# Design review: a nanobody against the PTS system mannose-specific EIIBCA component

The target is the PTS system mannose-specific EIIBCA component from the Terrabacteria group, possibly one domain of it.

Target sequence: MEIDKILDDNLILNDLKAESKIQVLEKLSEVLKENEYISEVDGFVKDVLEREKLGVTGIGNFVAIPHGQSDYVNETTIAIGKLNKEIEWESLDNNGVRIVILFVVKNDKNFADEHLKLLSKVASNLANEDILKKLLSADSKEEIKNCFRS

Starting nanobody, numbered sequentially along the chain: EVQLVESGGGLVKPGGSLRLSCAASGFTFSYVSMAWFRQAPGKEREFVSAINSGGSTNYADSVKGRFTISRDNAKNSLYLQMNSLRAEDTAVYYCARYRGTVGRVTVSQVLYWGQGTLVTVSS

Here is the predicted structure of the unmutated complex.
């Protein structure tokens, strides 16, 4: 998998300081906006939070995978935040999270986007509990990226 | 408004040194990746060096060991220290803000360019 096409170095925050879900989403969205992946921070965060109402995104092993499919998205990508401390997040195992993998999805009527194929491959890797545990122990951008390279 | 303003270019003899600076404004400098490109007369703009928001770097083979890229996030500044200069380093040098991975930086990843600063290496 050519992970470098979907994992932008600037979108990997390996020491993210945040106290809540909304602070995490705001900080990731600020970096997304600054790198022109999204057009508006507040509108995008609202769209992510509306989707959060539809189901639990904490998947266990301190990892959450929120999704933002939104008209504010200019280009489909992934943003990853590794928190400096555990925060509350609705999770299947009732633990908090330390790693947030935000799936950023353009509302594109052409669904054959090559970025969506790469995004789906990243998502399938997150079903592997060993990868989730590697993410928890990774301390650098390169270590985080290596978790997806196998 | 995003602005990238290069300085430090000039005339230098072979074997000499120059330090280029790029002053950035209009965005959060610490959130982004920066690079230097250059364009020699009659040639295409080519990658020189990059530094990502976390400080990891990459260099074109032609400049490895001679050039050092650095950034100062407190000053919103990007630098290129150029040592052991050669005639083939003569070019207009461009500060660039790009997105993507530091390991693969091409013109197509550049979001914003500076105006350029001329470096002439001549005896």
């Amino acid at each position: 998998m050519e992970i470098d096409k979907i994992l932008d170095d600037n979108l990997i925050l390996n020491d993210l300081k945040a106290e809540s879900k909304i602070q995490v989403l705001e900080k990731l969205s600020e970096v997304l906006k600054e790198n022109e992946y999204i057009s508006e921070v507040d509108g995008f965060v609202k769209d992510v939070l509306e989707r959060e109402k539809l189901g639990v995104t904490g998947i266990g092993n301190f990892v959450a995978i929120p999704h933002g499919q939104s008209d504010y998205v200019n280009e489909t990508t992934i943003a990853i935040g590794k928190l400096n401390k555990e925060i509350e997040w609705e999770s299947l195992d009732n633990n908090g999270v330390r790693i947030v993998i935000l799936f950023v999805v353009k509302n594109d009527k052409n669904f054959a986007d090559e970025h969506l194929k790469l995004l789906s491959k990243v998502a399938s890797n997150l079903a592997n509990e060993d990868i989730l545990k590697k993410l928890l122990s990774a301390d650098s951008k390169e270590e985080i990226k290596n978790c997806f390279r196998s | 408004e995003v602005q990238l303003v290069e300085s430090g270019g000039g005339l230098v003899k072979p074997g000499g040194s120059l330090r280029l600076s790029c002053a950035a404004s209009g965005f959060t400098f610490s959130y982004v990746s920066m690079a230097w490109f250059r364009q020699a007369p009659g040639k295409e703009r080519e990658f020189v060096s990059a530094i990502n928001s976390g400080g990891s770097t990459n260099y074109a083979d032609s400049v490895k060991g001679r050039f050092t890229i650095s950034r100062d996030n407190a000053k919103n500044s990007l630098y290129l220290q150029m040592n052991s200069l050669r005639a083939e380093d003569t070019a207009v040098y461009y500060c660039a803000r790009y997105r993507g991975t530091v390991g693969r930086v091409t013109v197509s990843q550049v979001l914003y360019w500076g105006q350029g600063t001329l470096v002439t290496v001549s005896s």

All structures and outcomes here are computed rather than measured, and real binding may differ.

## Round 1: R97N

Binder Arg97, in CDR3, hydrogen-bonds to the backbone of target Glu34 and forms a salt bridge with Glu36. If R97N is introduced, predicted binding weakens sharply, and the starting design remains the incumbent. The variant cannot be placed reliably on the target. Asparagine probably lacks the reach and charge this acidic patch favors.

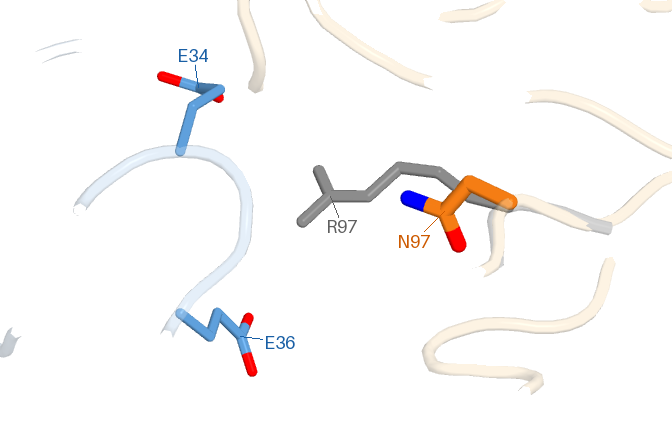
R97N overlaid on the earlier pose near target Glu34 and Glu36, with the old side chain gray, the new one orange and target residues blue. Only one of the repeated predictions is pictured each time, with dashes for its possible hydrogen bonds; a bond that most other predictions lack is treated as absent in the text.

## Round 2: T101V

Binder Thr101, in CDR3, hydrogen-bonds to target Lys145. T101V is predicted to render the binder less potent than the incumbent and is dropped. Its contacts are uncertain, but valine keeps threonine's shape without the hydroxyl, suggesting that the polar group matters.

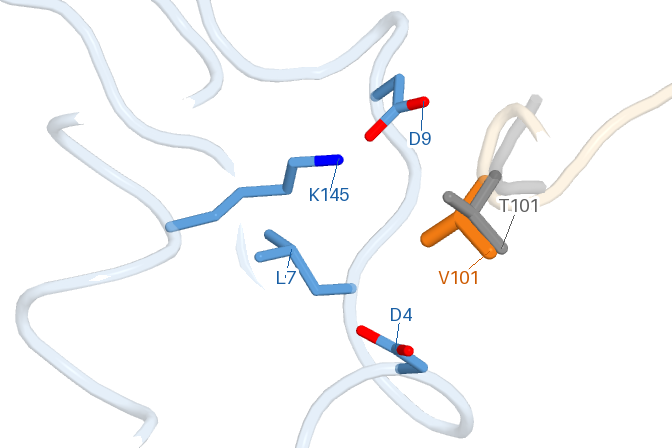
T101V with target Asp4, Leu7, Asp9 and Lys145.

## Round 3: S53R

Binder Ser53, in CDR2, hydrogen-bonds to target Asn10. When it comes to S53R, modelled binding gets worse, so serine stays. No dependable arrangement emerges. Arginine may be too long for a site that suits a small hydroxyl.

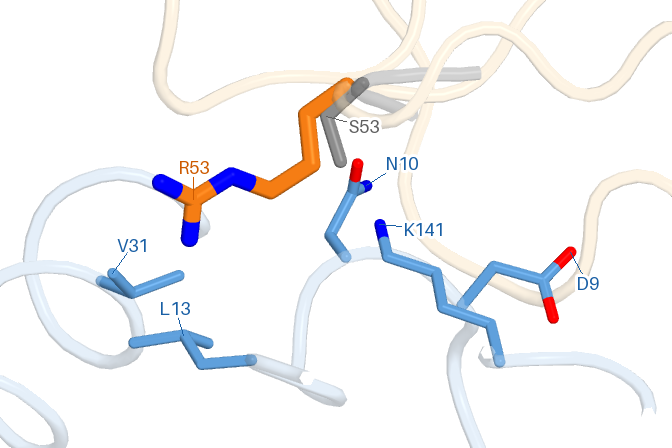
S53R with target Asp9, Asn10 and Lys141.

## Round 4: F27Y, G54M and G100P

Binder Phe27 (CDR1) grazes target Glu34, and binder Gly54 (CDR2) grazes target Lys141. The backbone of binder Gly100 (CDR3) hydrogen-bonds to target Asp8. If all three swaps are made, predicted binding falls steeply, and none is kept. The complex is unresolved. Proline removes the backbone NH and could break the Asp8 bond, though the other swaps may contribute.

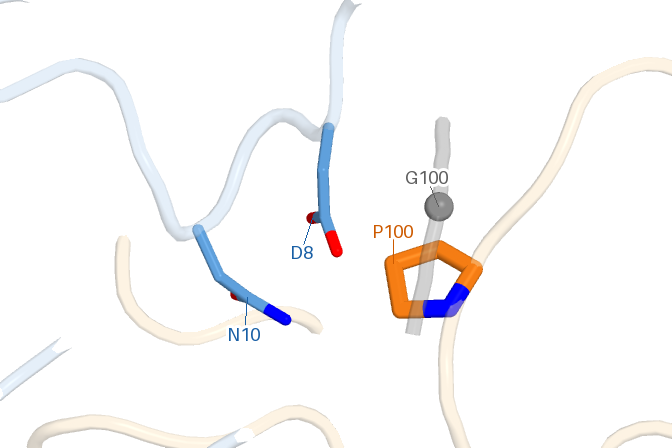
G100P with target Asp8 and Asn10.

## Round 5: R104S and L111F

In the binder's CDR3, Arg104 has no lasting partner and Leu111 only brushes target Asn35 and Glu36. The pair is expected to leave the binder less potent, so the incumbent stands. The variant's placement is unclear, and the sparse original contacts do not explain the loss.

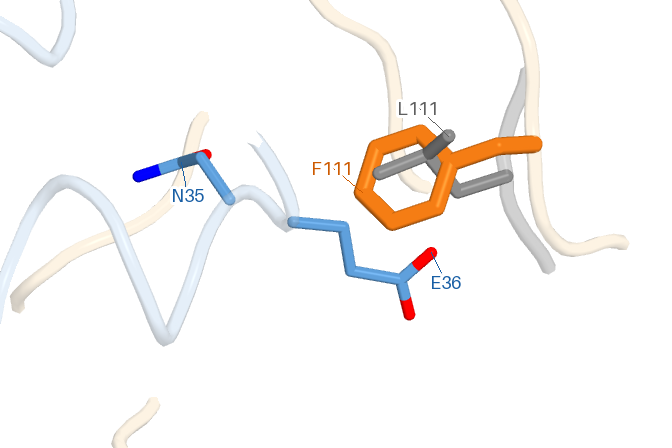
L111F with target Asn35 and Glu36.

## Round 6: Y112R

Binder Tyr112, in CDR3, rests against target Glu36 and hydrogen-bonds to it. With Y112R, predicted binding gets better, and this becomes the incumbent. Arg112 forms a salt bridge with Glu36, while binder Arg97 gives up its own. A cation at 112 probably suits the carboxylate better than a phenol does.

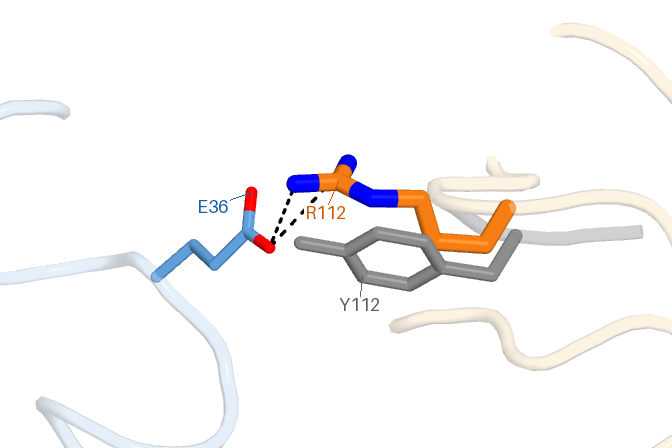
Y112R with target Glu36.

## Round 7: Y98H and G100A

Binder Tyr98, in CDR3, lightly touches target Asn10 and Asn35, while binder Gly100 bonds through its backbone to target Asp8. If both swaps are introduced, computed binding weakens, and they are discarded.

In the binder, His98 gains a backbone hydrogen bond to target Asn10, Ala100 adds one to target Asp9, and Arg97 regains its salt bridge. However, Thr101 loses its bond to target Lys145, and Val102's bond and Asn52's packing with target Asp9 disappear. The loop may shift at a cost that outweighs the gains.

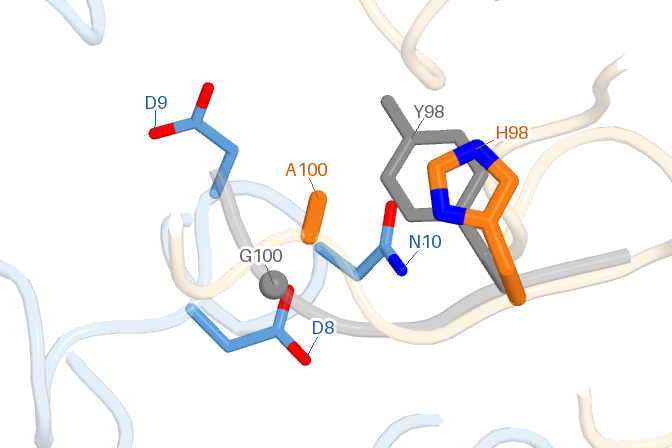
G100A and Y98H with target Asp8, Asp9 and Asn10.

## Round 8: G100L and G103Y

Of these binder CDR3 glycines, Gly100 bonds to target Asp8 and Gly103 has no consistent contact. The swaps are predicted to make the binder far less potent, so both glycines stay. No clear binding mode appears. Bulk may crowd the loop or restrict its shape, but neither swap is tested alone.

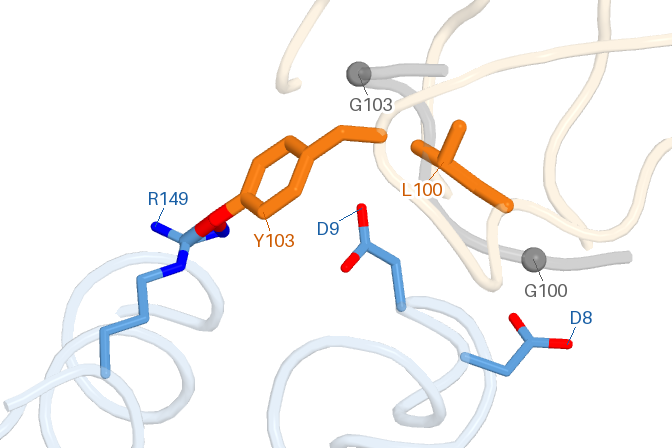
G100L and G103Y with target Asp8, Asp9 and Arg149.

## Round 9: T28Y

Binder Thr28, in CDR1, lies against target Glu34 and makes a backbone hydrogen bond to it. As for T28Y, modelled binding gets much worse, and the incumbent holds. The new contacts cannot be assigned, though the ring may be too large to sit beside Glu34.

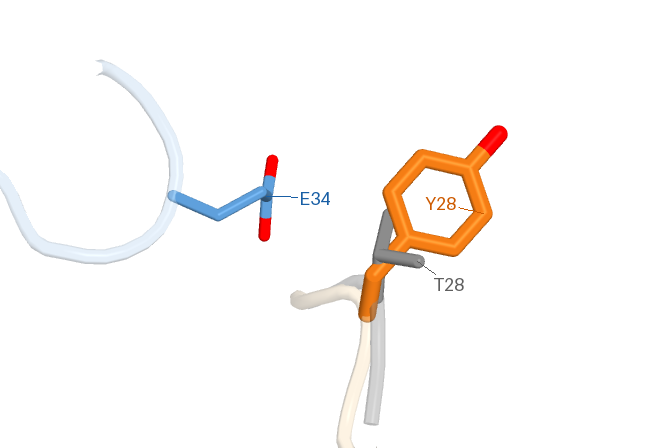
T28Y with target Glu34.

## Round 10: T28E and R97K

Binder Thr28 and Arg97 both hydrogen-bond to target Glu34, the latter to its backbone. If T28E and R97K are introduced, predicted binding improves, giving a new incumbent.

Glu28 keeps threonine's contacts, and Lys97 keeps the backbone bond while adding a salt bridge to target Glu36. Binder Arg99 now packs against target Glu75. The binder loses Tyr31's bond to target Glu30, Ser33's backbone bond to target Asn10 and Asn52's packing on target Asp9. The added charge pairing may help, but the two swaps' effects cannot be separated.

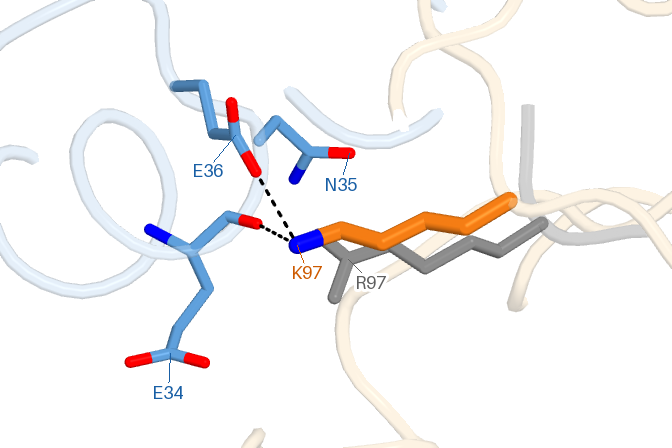
R97K with target Glu34, Asn35 and Glu36.

## Round 11: Y31I and S33Q

In CDR1, binder Tyr31 lies across target Glu30, Val31 and Glu34, with a backbone bond to Asn35. Binder Ser33 hydrogen-bonds to target Asn10. These swaps are expected to render the binder much less potent and are set aside. No trustworthy pose results. Isoleucine may cover the target helix less well than a flat ring.

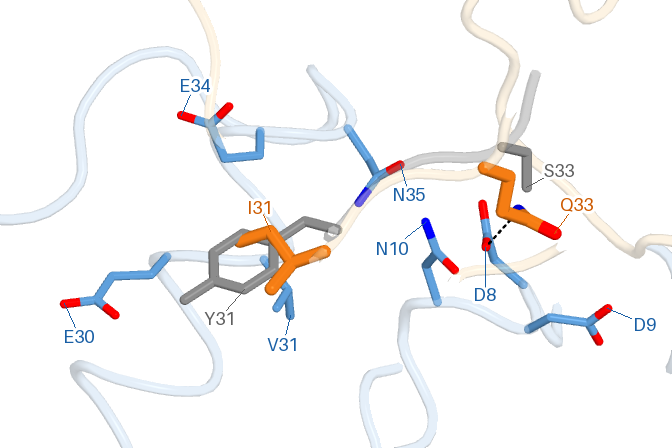
Y31I and S33Q with target Asn10, Glu30, Val31 and Glu34.

## Round 12: Y31T, V32I and R99Q

Binder Tyr31 and Val32 both press on target Glu34. Binder Arg99, in CDR3, bonds to the backbone of target Glu36, packs against Tyr37 and Glu75, and forms a salt bridge with Glu75. With these three swaps, predicted binding gets far worse, and the incumbent stays. The geometry is undetermined, and losing either the ring or the charge could be responsible.

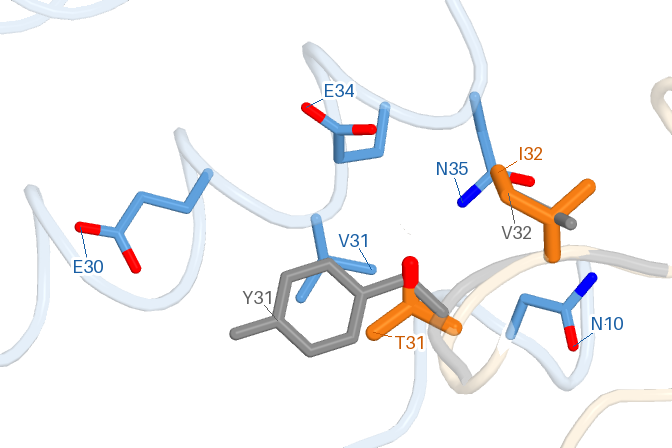
Y31T and V32I overlaid on the earlier pose near target Glu30, Val31 and Glu34.

## Round 13: Y31K, Y98L and R112N

On the binder, Tyr31 covers the target helix, Tyr98 skims target Asn35, and Arg112 pairs with target Glu36. If all three are swapped, computed binding weakens greatly, and nothing carries forward. The variant finds no settled position. Loss of the ring's packing or of the salt bridge is a plausible cause.

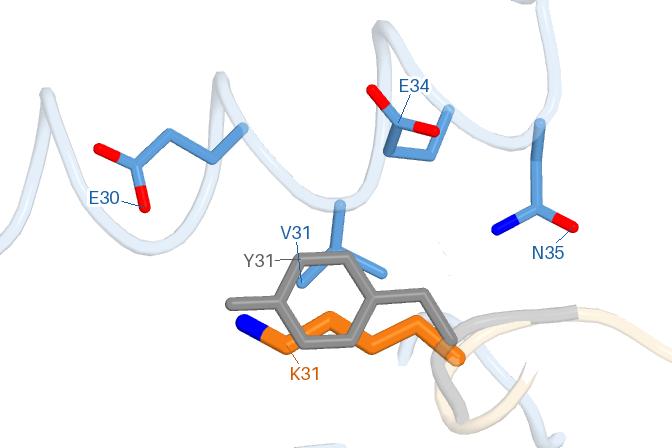
Y31K overlaid on the earlier pose near target Glu30, Val31, Glu34 and Asn35.

## Round 14: Y31I and K97R

Binder Tyr31 packs on the helix around target Glu34, and binder Lys97 engages target Glu34 and Glu36. The pair is predicted to leave the binder far less potent and is rejected. Its contacts are unknown. Because arginine at 97 serves in earlier incumbents, Y31I is the likelier cause.

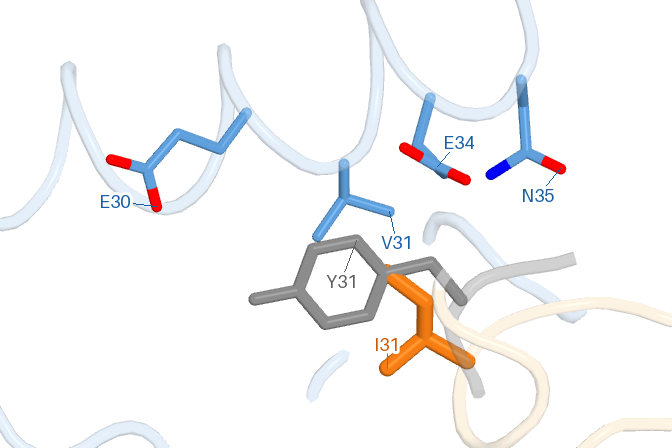
Y31I with target Glu30, Val31, Glu34 and Asn35.

## Round 15: E28T and S33Q

Binder Glu28 contacts target Glu34, and binder Ser33 bonds to target Asn10. When it comes to E28T with S33Q, modelled binding gets worse, so neither is adopted.

Thr28 keeps the Glu34 contacts, while Gln33 bonds to target Asp8 and leans on Asn10. Binder Tyr31 adds a backbone bond to target Asn10, and binder Arg99 bonds to the backbone of target Asn35. These contacts do not account for the decline.

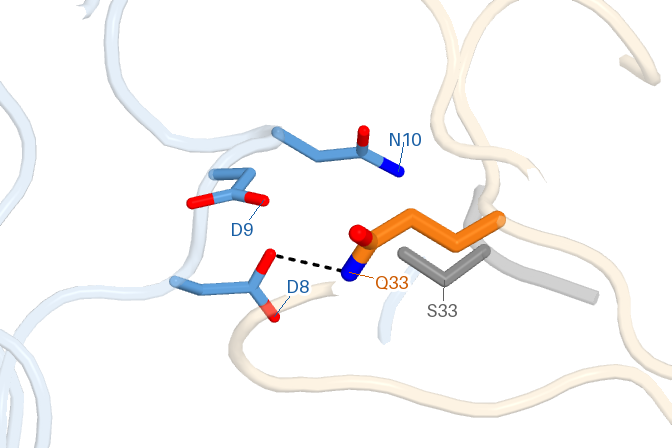
S33Q with target Asp8, Asp9 and Asn10.

## Round 16: S33Q, K97R and R104Y

In the binder, Ser33 bonds to target Asn10, Lys97 engages target Glu34 and Glu36, and Arg104 lacks a stable partner. Together the swaps are predicted to render the binder more potent, and all are kept.

Gln33 again meets target Asp8 and Asn10, Arg97 holds only the Glu34 backbone, and Tyr104 settles against target Asp4 and Lys5. Binder Gly100 and Thr101 gain backbone-to-backbone bonds with target Asp9 and Leu7, respectively. Binder Tyr31 gains a backbone bond to target Asn10 but leaves Glu30, and binder Glu28 releases target Glu34. The new ring may help seat CDR3 along the target's N-terminal stretch, although no variant isolates it.

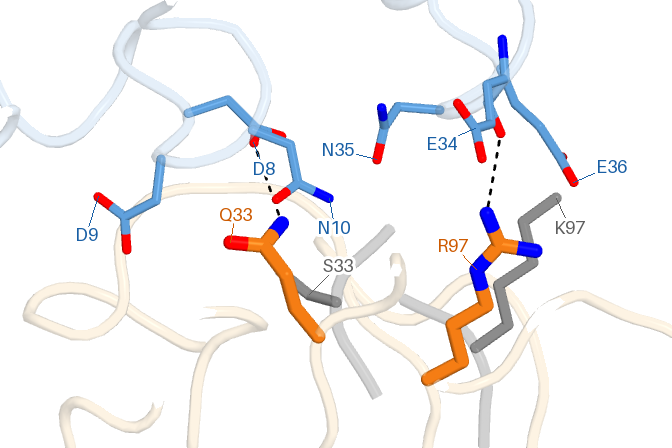
S33Q and K97R with target Asp8, Asn10, Glu34 and Glu36.

## The resulting design

The round 16 design is the best overall, with predicted binding far better than the start. It carries T28E, S33Q, R104Y and Y112R.

Final sequence: EVQLVESGGGLVKPGGSLRLSCAASGFEFSYVQMAWFRQAPGKEREFVSAINSGGSTNYADSVKGRFTISRDNAKNSLYLQMNSLRAEDTAVYYCARYRGTVGYVTVSQVLRWGQGTLVTVSS

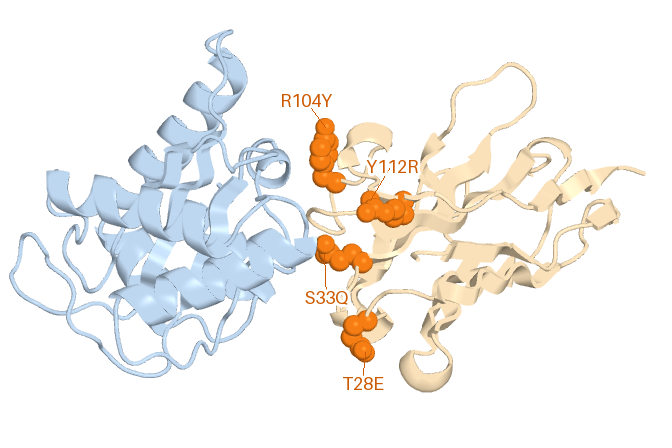
The final complex, with the target pale blue, the binder pale orange and side chains that differ from the start as orange spheres.

## What this target wants

The predictions favor long, positively charged side chains facing target Glu34, Glu36 and Glu75: arginine or lysine at binder position 97, and arginine at 99 and 112. They also favor tyrosine at binder position 31, against the helix. Every variant lacking it fares far worse, though each carries other swaps too.

Along target Leu7 to Asn10, the preference is for close hydrogen bonding from binder Asn52, Ser53 and the backbone of residues 100 to 102, with glycine at 100 and a hydroxyl at 101. Binder Glu28, Gln33 and Tyr104 are supported only in combination.

The predictions disfavor removing the charge at binder position 97, adding a ring at 28, lengthening 53 or making 101 nonpolar. Replacing Gly100 also looks risky, and extra contacts alone do not ensure better predicted binding.